Fitting a helical minibinder to a bacterial endonuclease

An asparagine sits in a loop just past the end of a helix in an endonuclease from Pseudostreptobacillus hongkongensis, our target. Its amide can both donate and accept hydrogen bonds, and it lies between a stretch of serine and lysines on one side and a group of leucines on the other. The binder facing this site is a helical miniprotein of 91 residues. All structures and outcomes here are computed predictions, and real binding may differ.

Target sequence: MNEKCSRCSKIRNEVYDKNSRDKEAQVFYNSRDWKLTRKKVMSKYNYLDLYALKVLGKLVQADVVHHIVEFREDKSKALDVSNLIPLSHQSHNLIHALYDKSKQSKNETIQLLKKLLQM

Starting binder: QGDDDDSEEDLEQLKNSDENLPEMQRLVKQQGIEDEFDDLFSELYRVIRKLRRALKRGDHEEFQRDKEEYQELMRELVRRYNRYQRRRRRQ

Predicted starting complex, target first:
């Protein structure tokens, strides 16, 4: 009578797991450590979109600091300056499209972005 | 110890600025518009020299003030560049 649907229990657990990951990211991006790190990275590169400068040959102001290896993939790199690159919203959208295109495109893009920080 | 950390951060800031400034200048030169930015690049190179002096003296407060001046000039450079590119696109 009160037996629960096994499929419904699995779906409910998957929703809880997603909500927990979303809350963890929300806590991180609101943290003081992130805000200080973001400002440090922006200031280090003079608020310039590095992808636009070095790949597109354009002078564009940065809007965001992008995690080259994404937060959900490796939280240990979340405050690592060598994993952080300033981008405009436009460049950020282009990078996400490249990440989404294929696993190979994502890996190539990650290596490109790491190289841009070294230049 | 705190002075060493500040000096390393300032050195890294100076290194990144010093490396990217000639690249930005080459970019406008390749587009045939360098003359529109000569005043700003002259001022940016002047401030780079101030940053080097502040770093050599170990004067982090002076470095921070000079860095603010550099970033204000950089914002003006980007604004002027974007205005120029918008005019080109309309033509």
């Amino acid at each position: 009578m009160n037996e629960k649907c096994s499929r419904c229990s699995k779906i409910r657990n998957e929703v809880y797991d997603k909500n927990s990951r979303d809350k963890e990211a929300q806590v991180f991006y609101n943290s003081r450590d992130w805000k200080l790190t973001r400002k440090k990275v922006m200031s280090k590169y003079n608020y310039l979109d590095l992808y636009a400068l070095k790949v597109l040959g354009k002078l564009v102001q940065a809007d965001v600091v992008h995690h080259i290896v994404e937060f959900r993939e490796d939280k240990s790199k979340a405050l690592d300056v060598s994993n952080l690159i300033p981008l405009s919203h436009q460049s950020h959208n282009l990078i996400h499209a490249l990440y989404d295109k294929s696993k190979q495109s994502k890996n190539e893009t990650i290596q490109l972005l790491k190289k841009l920080l070294q230049m | 110890q705190g002075d060493d950390d500040d000096s390393e951060e300032d050195l890294e800031q100076l290194k990144n600025s010093d490396e990217n400034l000639p690249e930005m200048q080459r970019l406008v030169k390749q587009q045939g518009i360098e003359d529109e930015f000569d005043d700003l690049f002259s001022e940016l190179y002047r401030v780079i020299r101030k940053l080097r002096r502040a770093l050599k003296r170990g004067d982090h407060e002076e470095f921070q003030r000079d860095k603010e001046e550099y970033q204000e000039l950089m914002r003006e450079l980007v604004r002027r560049y974007n205005r120029y590119q918008r005019r080109r696109r309309r033509q």

That asparagine is target Asn46. In the starting model it forms hydrogen bonds with Gln13 and Ser17 of binder helix 1 and Gln71 of helix 3, while binder Tyr70 rests against it. To one side, binder Glu9 and Glu12 form salt bridges with target Lys40 and Lys44. To the other, binder Met24, Leu77 and Tyr81 gather around target Leu59. Each round mutates the best design so far, called the reference, and is compared with it.

Round 1 makes L77K, which scores far below the reference. The original leucine on helix 3 lies against target Leu59, and with lysine there the binder can no longer be placed with confidence. A likely reason is the cost of bringing a charged group, which needs water or a partner, into a hydrophobic cluster. Leu77 stays.

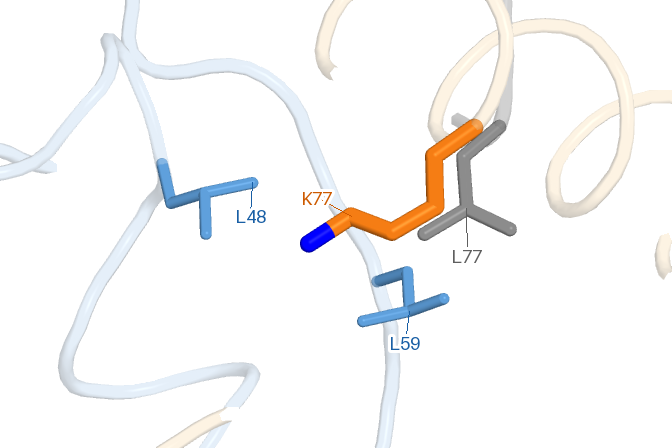
L77K laid onto the earlier design's pose near target Leu48 and Leu59, with the old side chain gray, the new one orange and target residues blue. Throughout, dashed lines are the polar contacts of just the one model drawn; the discussion ignores those that don't recur across predictions.

Round 2 tries Y70F and comes out about level. Without its hydroxyl, the helix 3 ring still rests on target Asn46, suggesting that the hydroxyl adds little. Binder Asn20 loses touch with target Leu53, and binder Met24 with target Leu48, at no evident cost. The mutation is not kept.

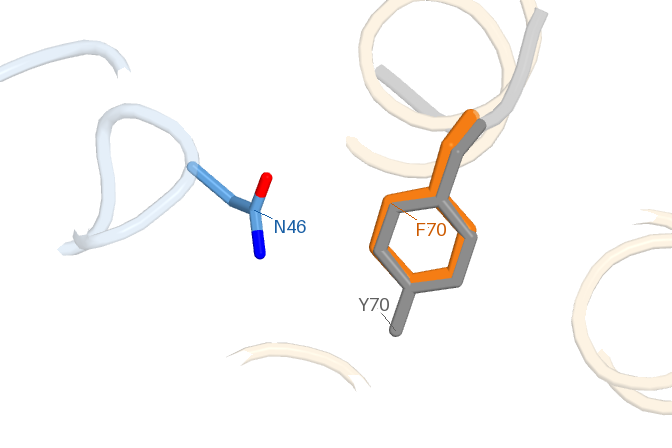
Y70F beside target Asn46.

In round 3, L27I/Q71N also scores about the same as the reference. On helix 1, Ile27 keeps the contact with target Gly57 and adds Leu59. The shorter Asn71 still hydrogen bonds to target Ser43 and Asn46 and touches Tyr47, but misses the Ser43 backbone. Binder Met74 gains a contact with Asn46, while binder Gln13 loses its hydrogen bonds and Met24 parts from target Leu48. These shifts may cancel out, and the reference stands.

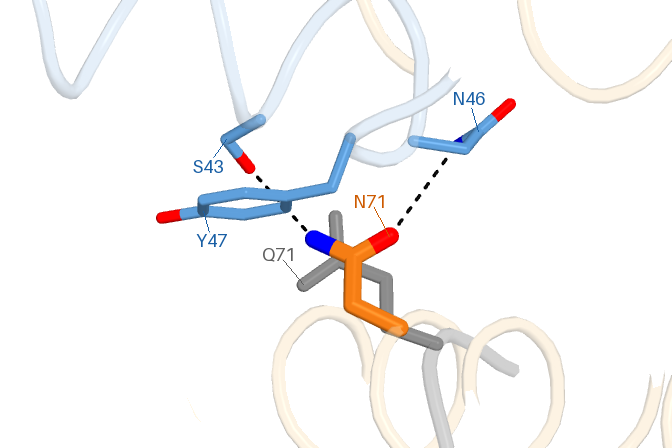
Q71N with target Ser43, Asn46 and Tyr47.

Round 4, E12Y/S17T/Q71Y, is a large predicted loss. The mutations remove the acid paired with target Lys44, add a methyl group to a partner of Asn46, and put a bulky ring where an amide bonded to Ser43 and Asn46. Crowding in this polar patch is plausible, but no reliable complex emerges, and the blame cannot be divided. All three are dropped.

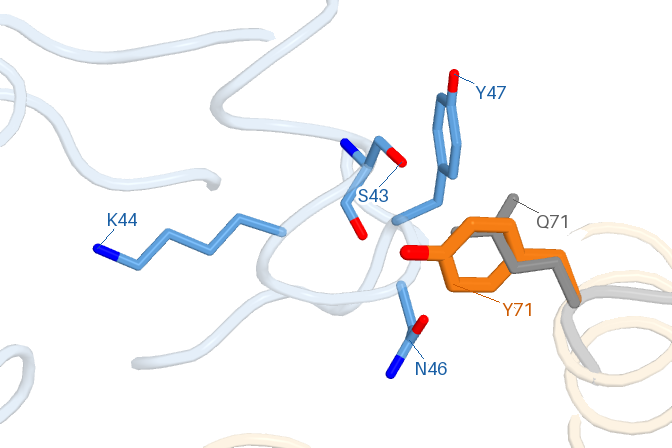
Q71Y laid onto the earlier design's pose, with target Ser43, Lys44, Asn46 and Tyr47.

Round 5 combines E19N/E23L/L77H and scores far below the reference. On helix 1, position 19 only grazes target Met119 either way, while Leu23 makes firmer contact with target Lys54 than the glutamate did. His77 hardly reaches target Leu59, binder Met24 leaves target Leu48, and binder Gln71 loses its bond to Asn46. A weakened hydrophobic cluster would fit round 1, though the histidine is not tested alone. Nothing is kept.

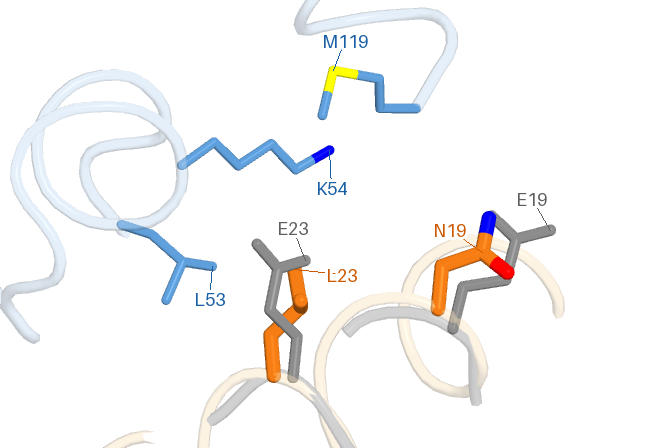
E23L and E19N with target Leu53, Lys54 and Met119.

With E23S/L27F/L77F, round 6 gives a large predicted loss. Binder Glu23 had only skimmed target Leu53 and Lys54, whereas the two leucines sat against target Gly57 and Leu59. The variant's placement is too uncertain to read new contacts. Phenylalanine is hydrophobic too, so if the rings are responsible, size or shape is the likelier problem. The reference is unchanged.

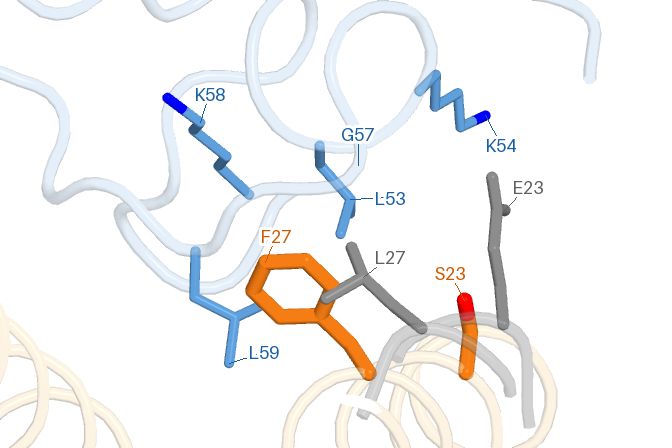
L27F and E23S with target Leu53, Lys54, Gly57, Lys58 and Leu59.

Round 7 introduces E12L/Q13A/N20I, which falls far below the reference. Three polar side chains on helix 1 become nonpolar, removing the charge that paired with target Lys44, the amide that bonded to Ser43 and Asn46, and the asparagine that touched Leu53. The model finds no dependable arrangement for the two proteins. Losing so much polar chemistry at once may be the cause, and the set is discarded.

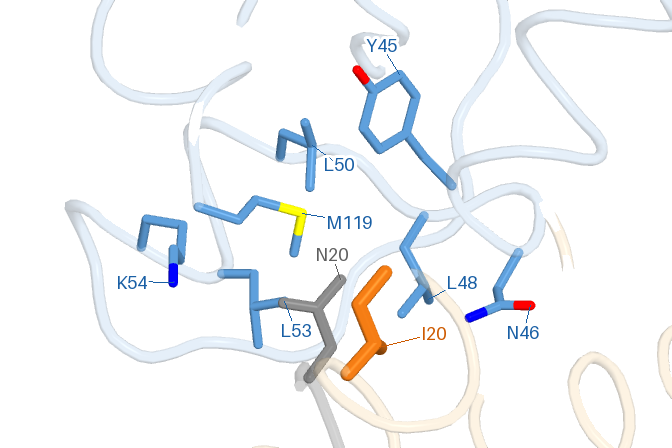
N20I amid target Tyr45, Asn46, Leu48, Leu50, Leu53, Lys54 and Met119.

Round 8 makes M24V, a predicted gain. The methionine on helix 1 reached target Leu48 and Leu59, while valine touches only Leu59, so added contact at this position is not the explanation. Perhaps a compact side chain, with less flexibility to lose, lets the helix settle more comfortably against the loop. This design becomes the reference.

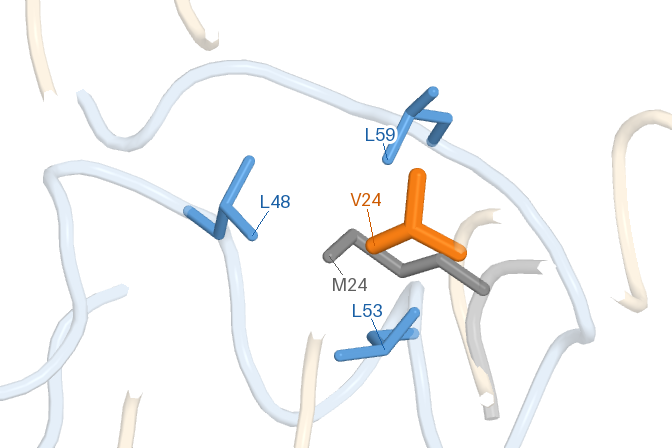
M24V with target Leu48, Leu53 and Leu59.

In round 9, Q13N/E23L/L27R scores far below the new reference. Binder Gln13 had bonded to target Asn46 and the backbones of Ser43 and Lys44, and Asn13 keeps only the Lys44 bond. Leu23 trades a salt bridge with target Lys54, present in this reference, for nonpolar contact with Leu53 and Lys54. Arg27 bonds to the Leu53 backbone and touches Gly57 and Leu59, where leucine touched Gly57 and Lys58. On helix 3, Lys67 switches to Asn46 and the Ser43 backbone as Gln71 lets go of Asn46. The new contacts apparently fail to compensate, and the mutations are dropped.

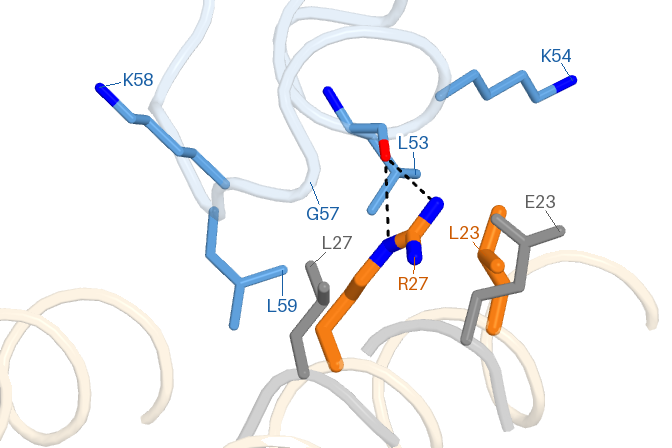
L27R and E23L with target Leu53, Lys54, Gly57, Lys58 and Leu59.

Round 10 tests E9D/V24P, and the predicted loss is large. Aspartate shortens the binder side chain that reached target Lys40, and proline replaces the valine on target Leu59. No trustworthy complex is predicted. Proline lacks the backbone NH that a helix uses for hydrogen bonding, which makes it the stronger suspect, although the pair is never separated. Val24 and Glu9 remain.

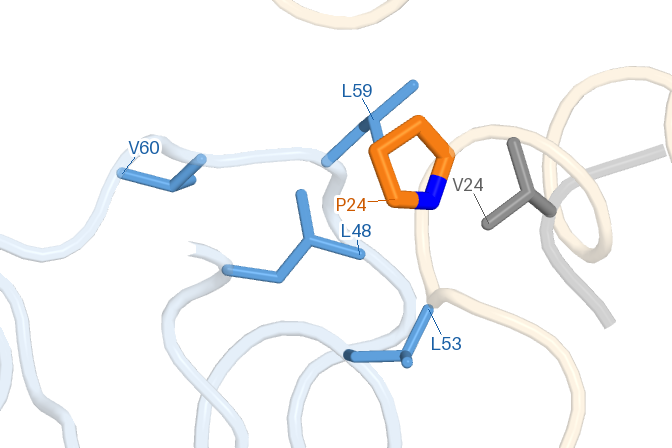
V24P laid onto the earlier design's pose, with target Leu48, Leu53, Leu59 and Val60.

Round 11, E12F/N16T/Y70L, lands far below the reference. Binder Thr16 lies against target Lys44 and Tyr45 just as asparagine did, but Phe12 gives up the salt bridge and only brushes Lys44. Leu70 scarcely meets target Asn46, and although binder Met74 moves in, Gln71 loses its hold on both Asn46 and the Ser43 backbone. The missing charge, the missing ring or both could be responsible. The set is not kept.

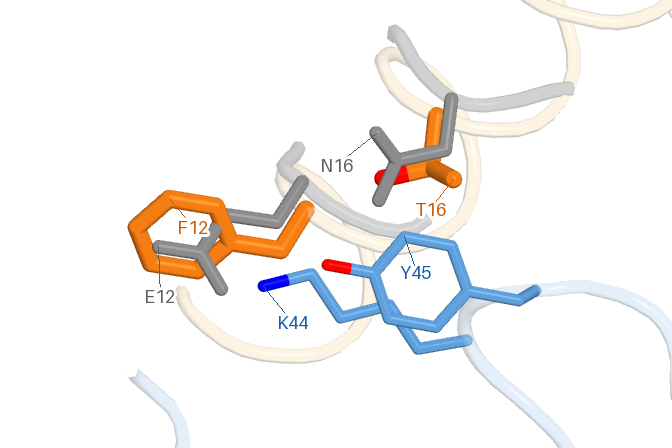
N16T and E12F with target Lys44 and Tyr45.

Round 12 makes K67H alone, for a large predicted loss. The lysine on helix 3 hydrogen bonded to target Ser43, and histidine merely leans on it. Helix 1 is affected too: Glu9 loses its salt bridge to target Lys40, and Gln13 loses its bond to the Ser43 backbone and its packing against Lys44. The polar side of the interface appears to loosen, and the reference stands.

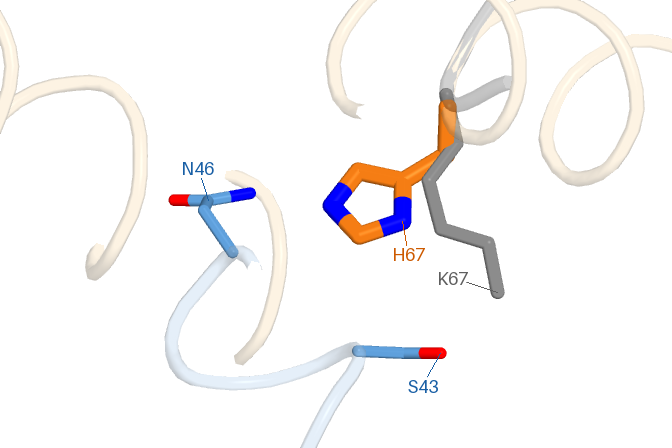
K67H with target Ser43 and Asn46.

Round 13 isolates Q13N, with no appreciable change. The shorter amide still touches target Lys44 but makes none of glutamine's hydrogen bonds. Binder Lys67 moves its bond from target Ser43 to Asn46, binder Gln71 loses its own to Asn46, and the Glu9 salt bridge opens. Gln13's bonds therefore seem dispensable, and this mutation alone does not account for round 9. It is not carried into the next reference.

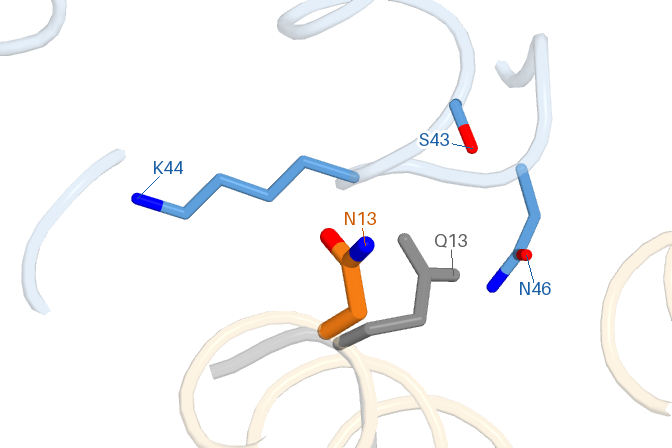
Q13N with target Ser43, Lys44 and Asn46.

Round 14 pairs K67H/Q71N and scores above the reference. His67 gives up lysine's hydrogen bond and only skims target Ser43 and Asn46. Asn71 preserves all that glutamine did, bonding to Asn46 and to the side chain and backbone of Ser43 while nestling against Asn46 and Tyr47. This design differs from that of round 12 only by Q71N, so the shorter amide turns a large predicted loss into a gain when histidine is present. The same helix 1 contacts disappear in both rounds, so they do not explain the reversal. Positions 67 and 71 are one helical turn apart and may need to fit the loop as a pair. Both mutations join the reference.

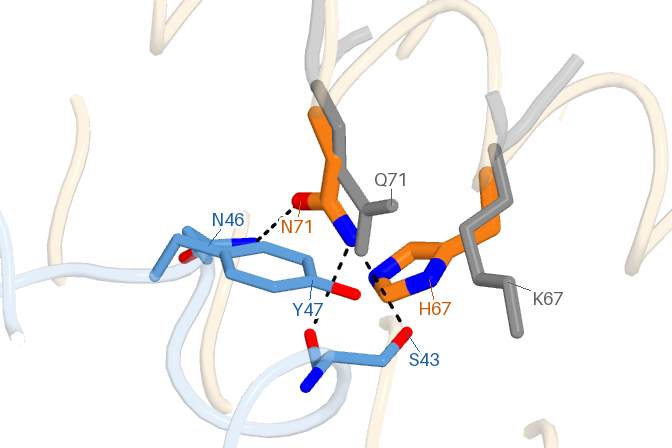
Q71N and K67H with target Ser43, Asn46 and Tyr47.

In round 15, Q13N/E19T/Y70F brings a predicted gain. Little changes at the mutated sites: binder positions 13 and 19 remain at the fringe of target Lys44 and Met119, and Phe70 keeps the ring on Asn46. Elsewhere, binder Asn20 now bonds to Asn46 and touches target Leu48, and His67 bonds to the Ser43 backbone as Asn71 releases that serine's side chain. Q13N and Y70F were each neutral in earlier designs, so the gain could come from E19T, the combination or the changed background. All three are carried forward.

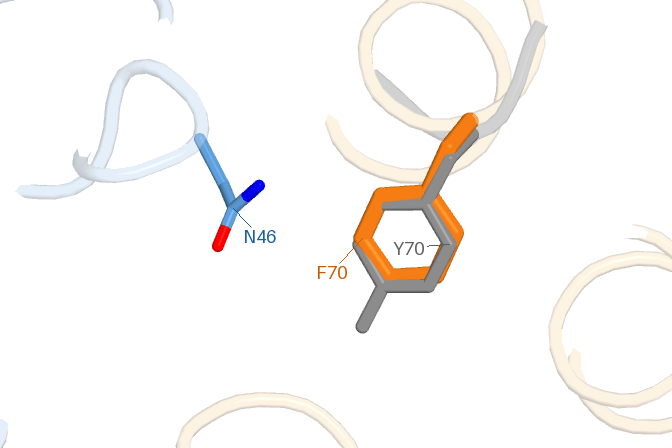
Y70F next to target Asn46.

Round 16 tries N16V and scores about even with the reference. Valine on helix 1 sits against target Lys44 and Tyr45, as asparagine and threonine did, which suggests that this contact does not need an amide. Binder Asn13 draws closer to Lys44, while Asn20 leaves target Leu48 and His67 loses its bond to the Ser43 backbone. Asn16 stays.

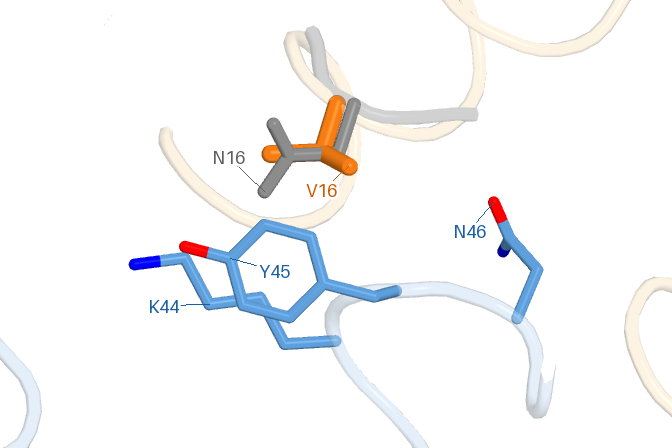
N16V with target Lys44, Tyr45 and Asn46.

The best design overall is the one from round 15, carrying Q13N/E19T/M24V/K67H/Y70F/Q71N. It scores far above the starting binder, and its interface is predicted with confidence.

Final binder: QGDDDDSEEDLENLKNSDTNLPEVQRLVKQQGIEDEFDDLFSELYRVIRKLRRALKRGDHEEFQRDHEEFNELMRELVRRYNRYQRRRRRQ

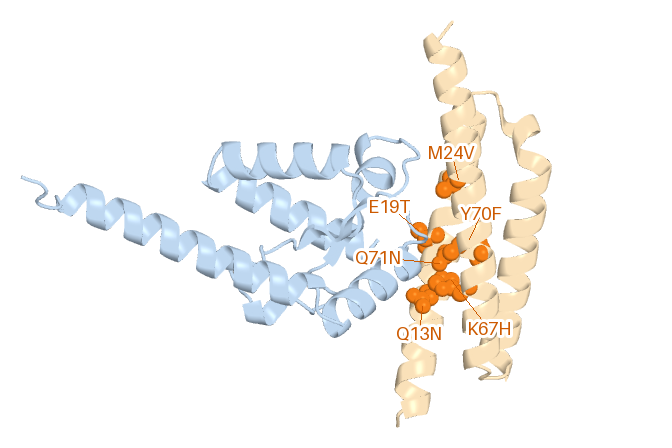
The whole final complex, with the target pale blue, the binder pale orange and side chains that differ from the start as orange spheres.

The predictions favor a binder that surrounds target Asn46 and Ser43 with compact polar groups. Binder Ser17, Asn20 and Asn71 hydrogen bond to Asn46, and His67 and Asn71 to the Ser43 backbone, with histidine at 67 favored only alongside asparagine at 71. An aromatic ring at binder position 70, tyrosine or phenylalanine, covers Asn46. Nearby, binder Glu12 pairs with target Lys44, and a small side chain at 16, polar or not, rests on Lys44 and Tyr45.

Across the rest of the site, the predictions favor close nonpolar packing. Binder Val24, Val78 and Tyr81 meet target Leu59, with valine preferred to methionine at 24. Binder Met74 lies on target Leu48, Arg75 on Tyr47, Glu23 on Leu53, and Leu27 on Gly57 and Lys58. Leucine is worth keeping at binder position 77, even though it is not among the final design's main contacts. The clearest things to avoid are lysine at 77 and histidine at 67 beside Gln71. With less certainty, because they were tested only in combinations, the predictions also argue against proline at 24, bulky rings at 27, 71 or 77, and replacing the glutamates at 12 and 23.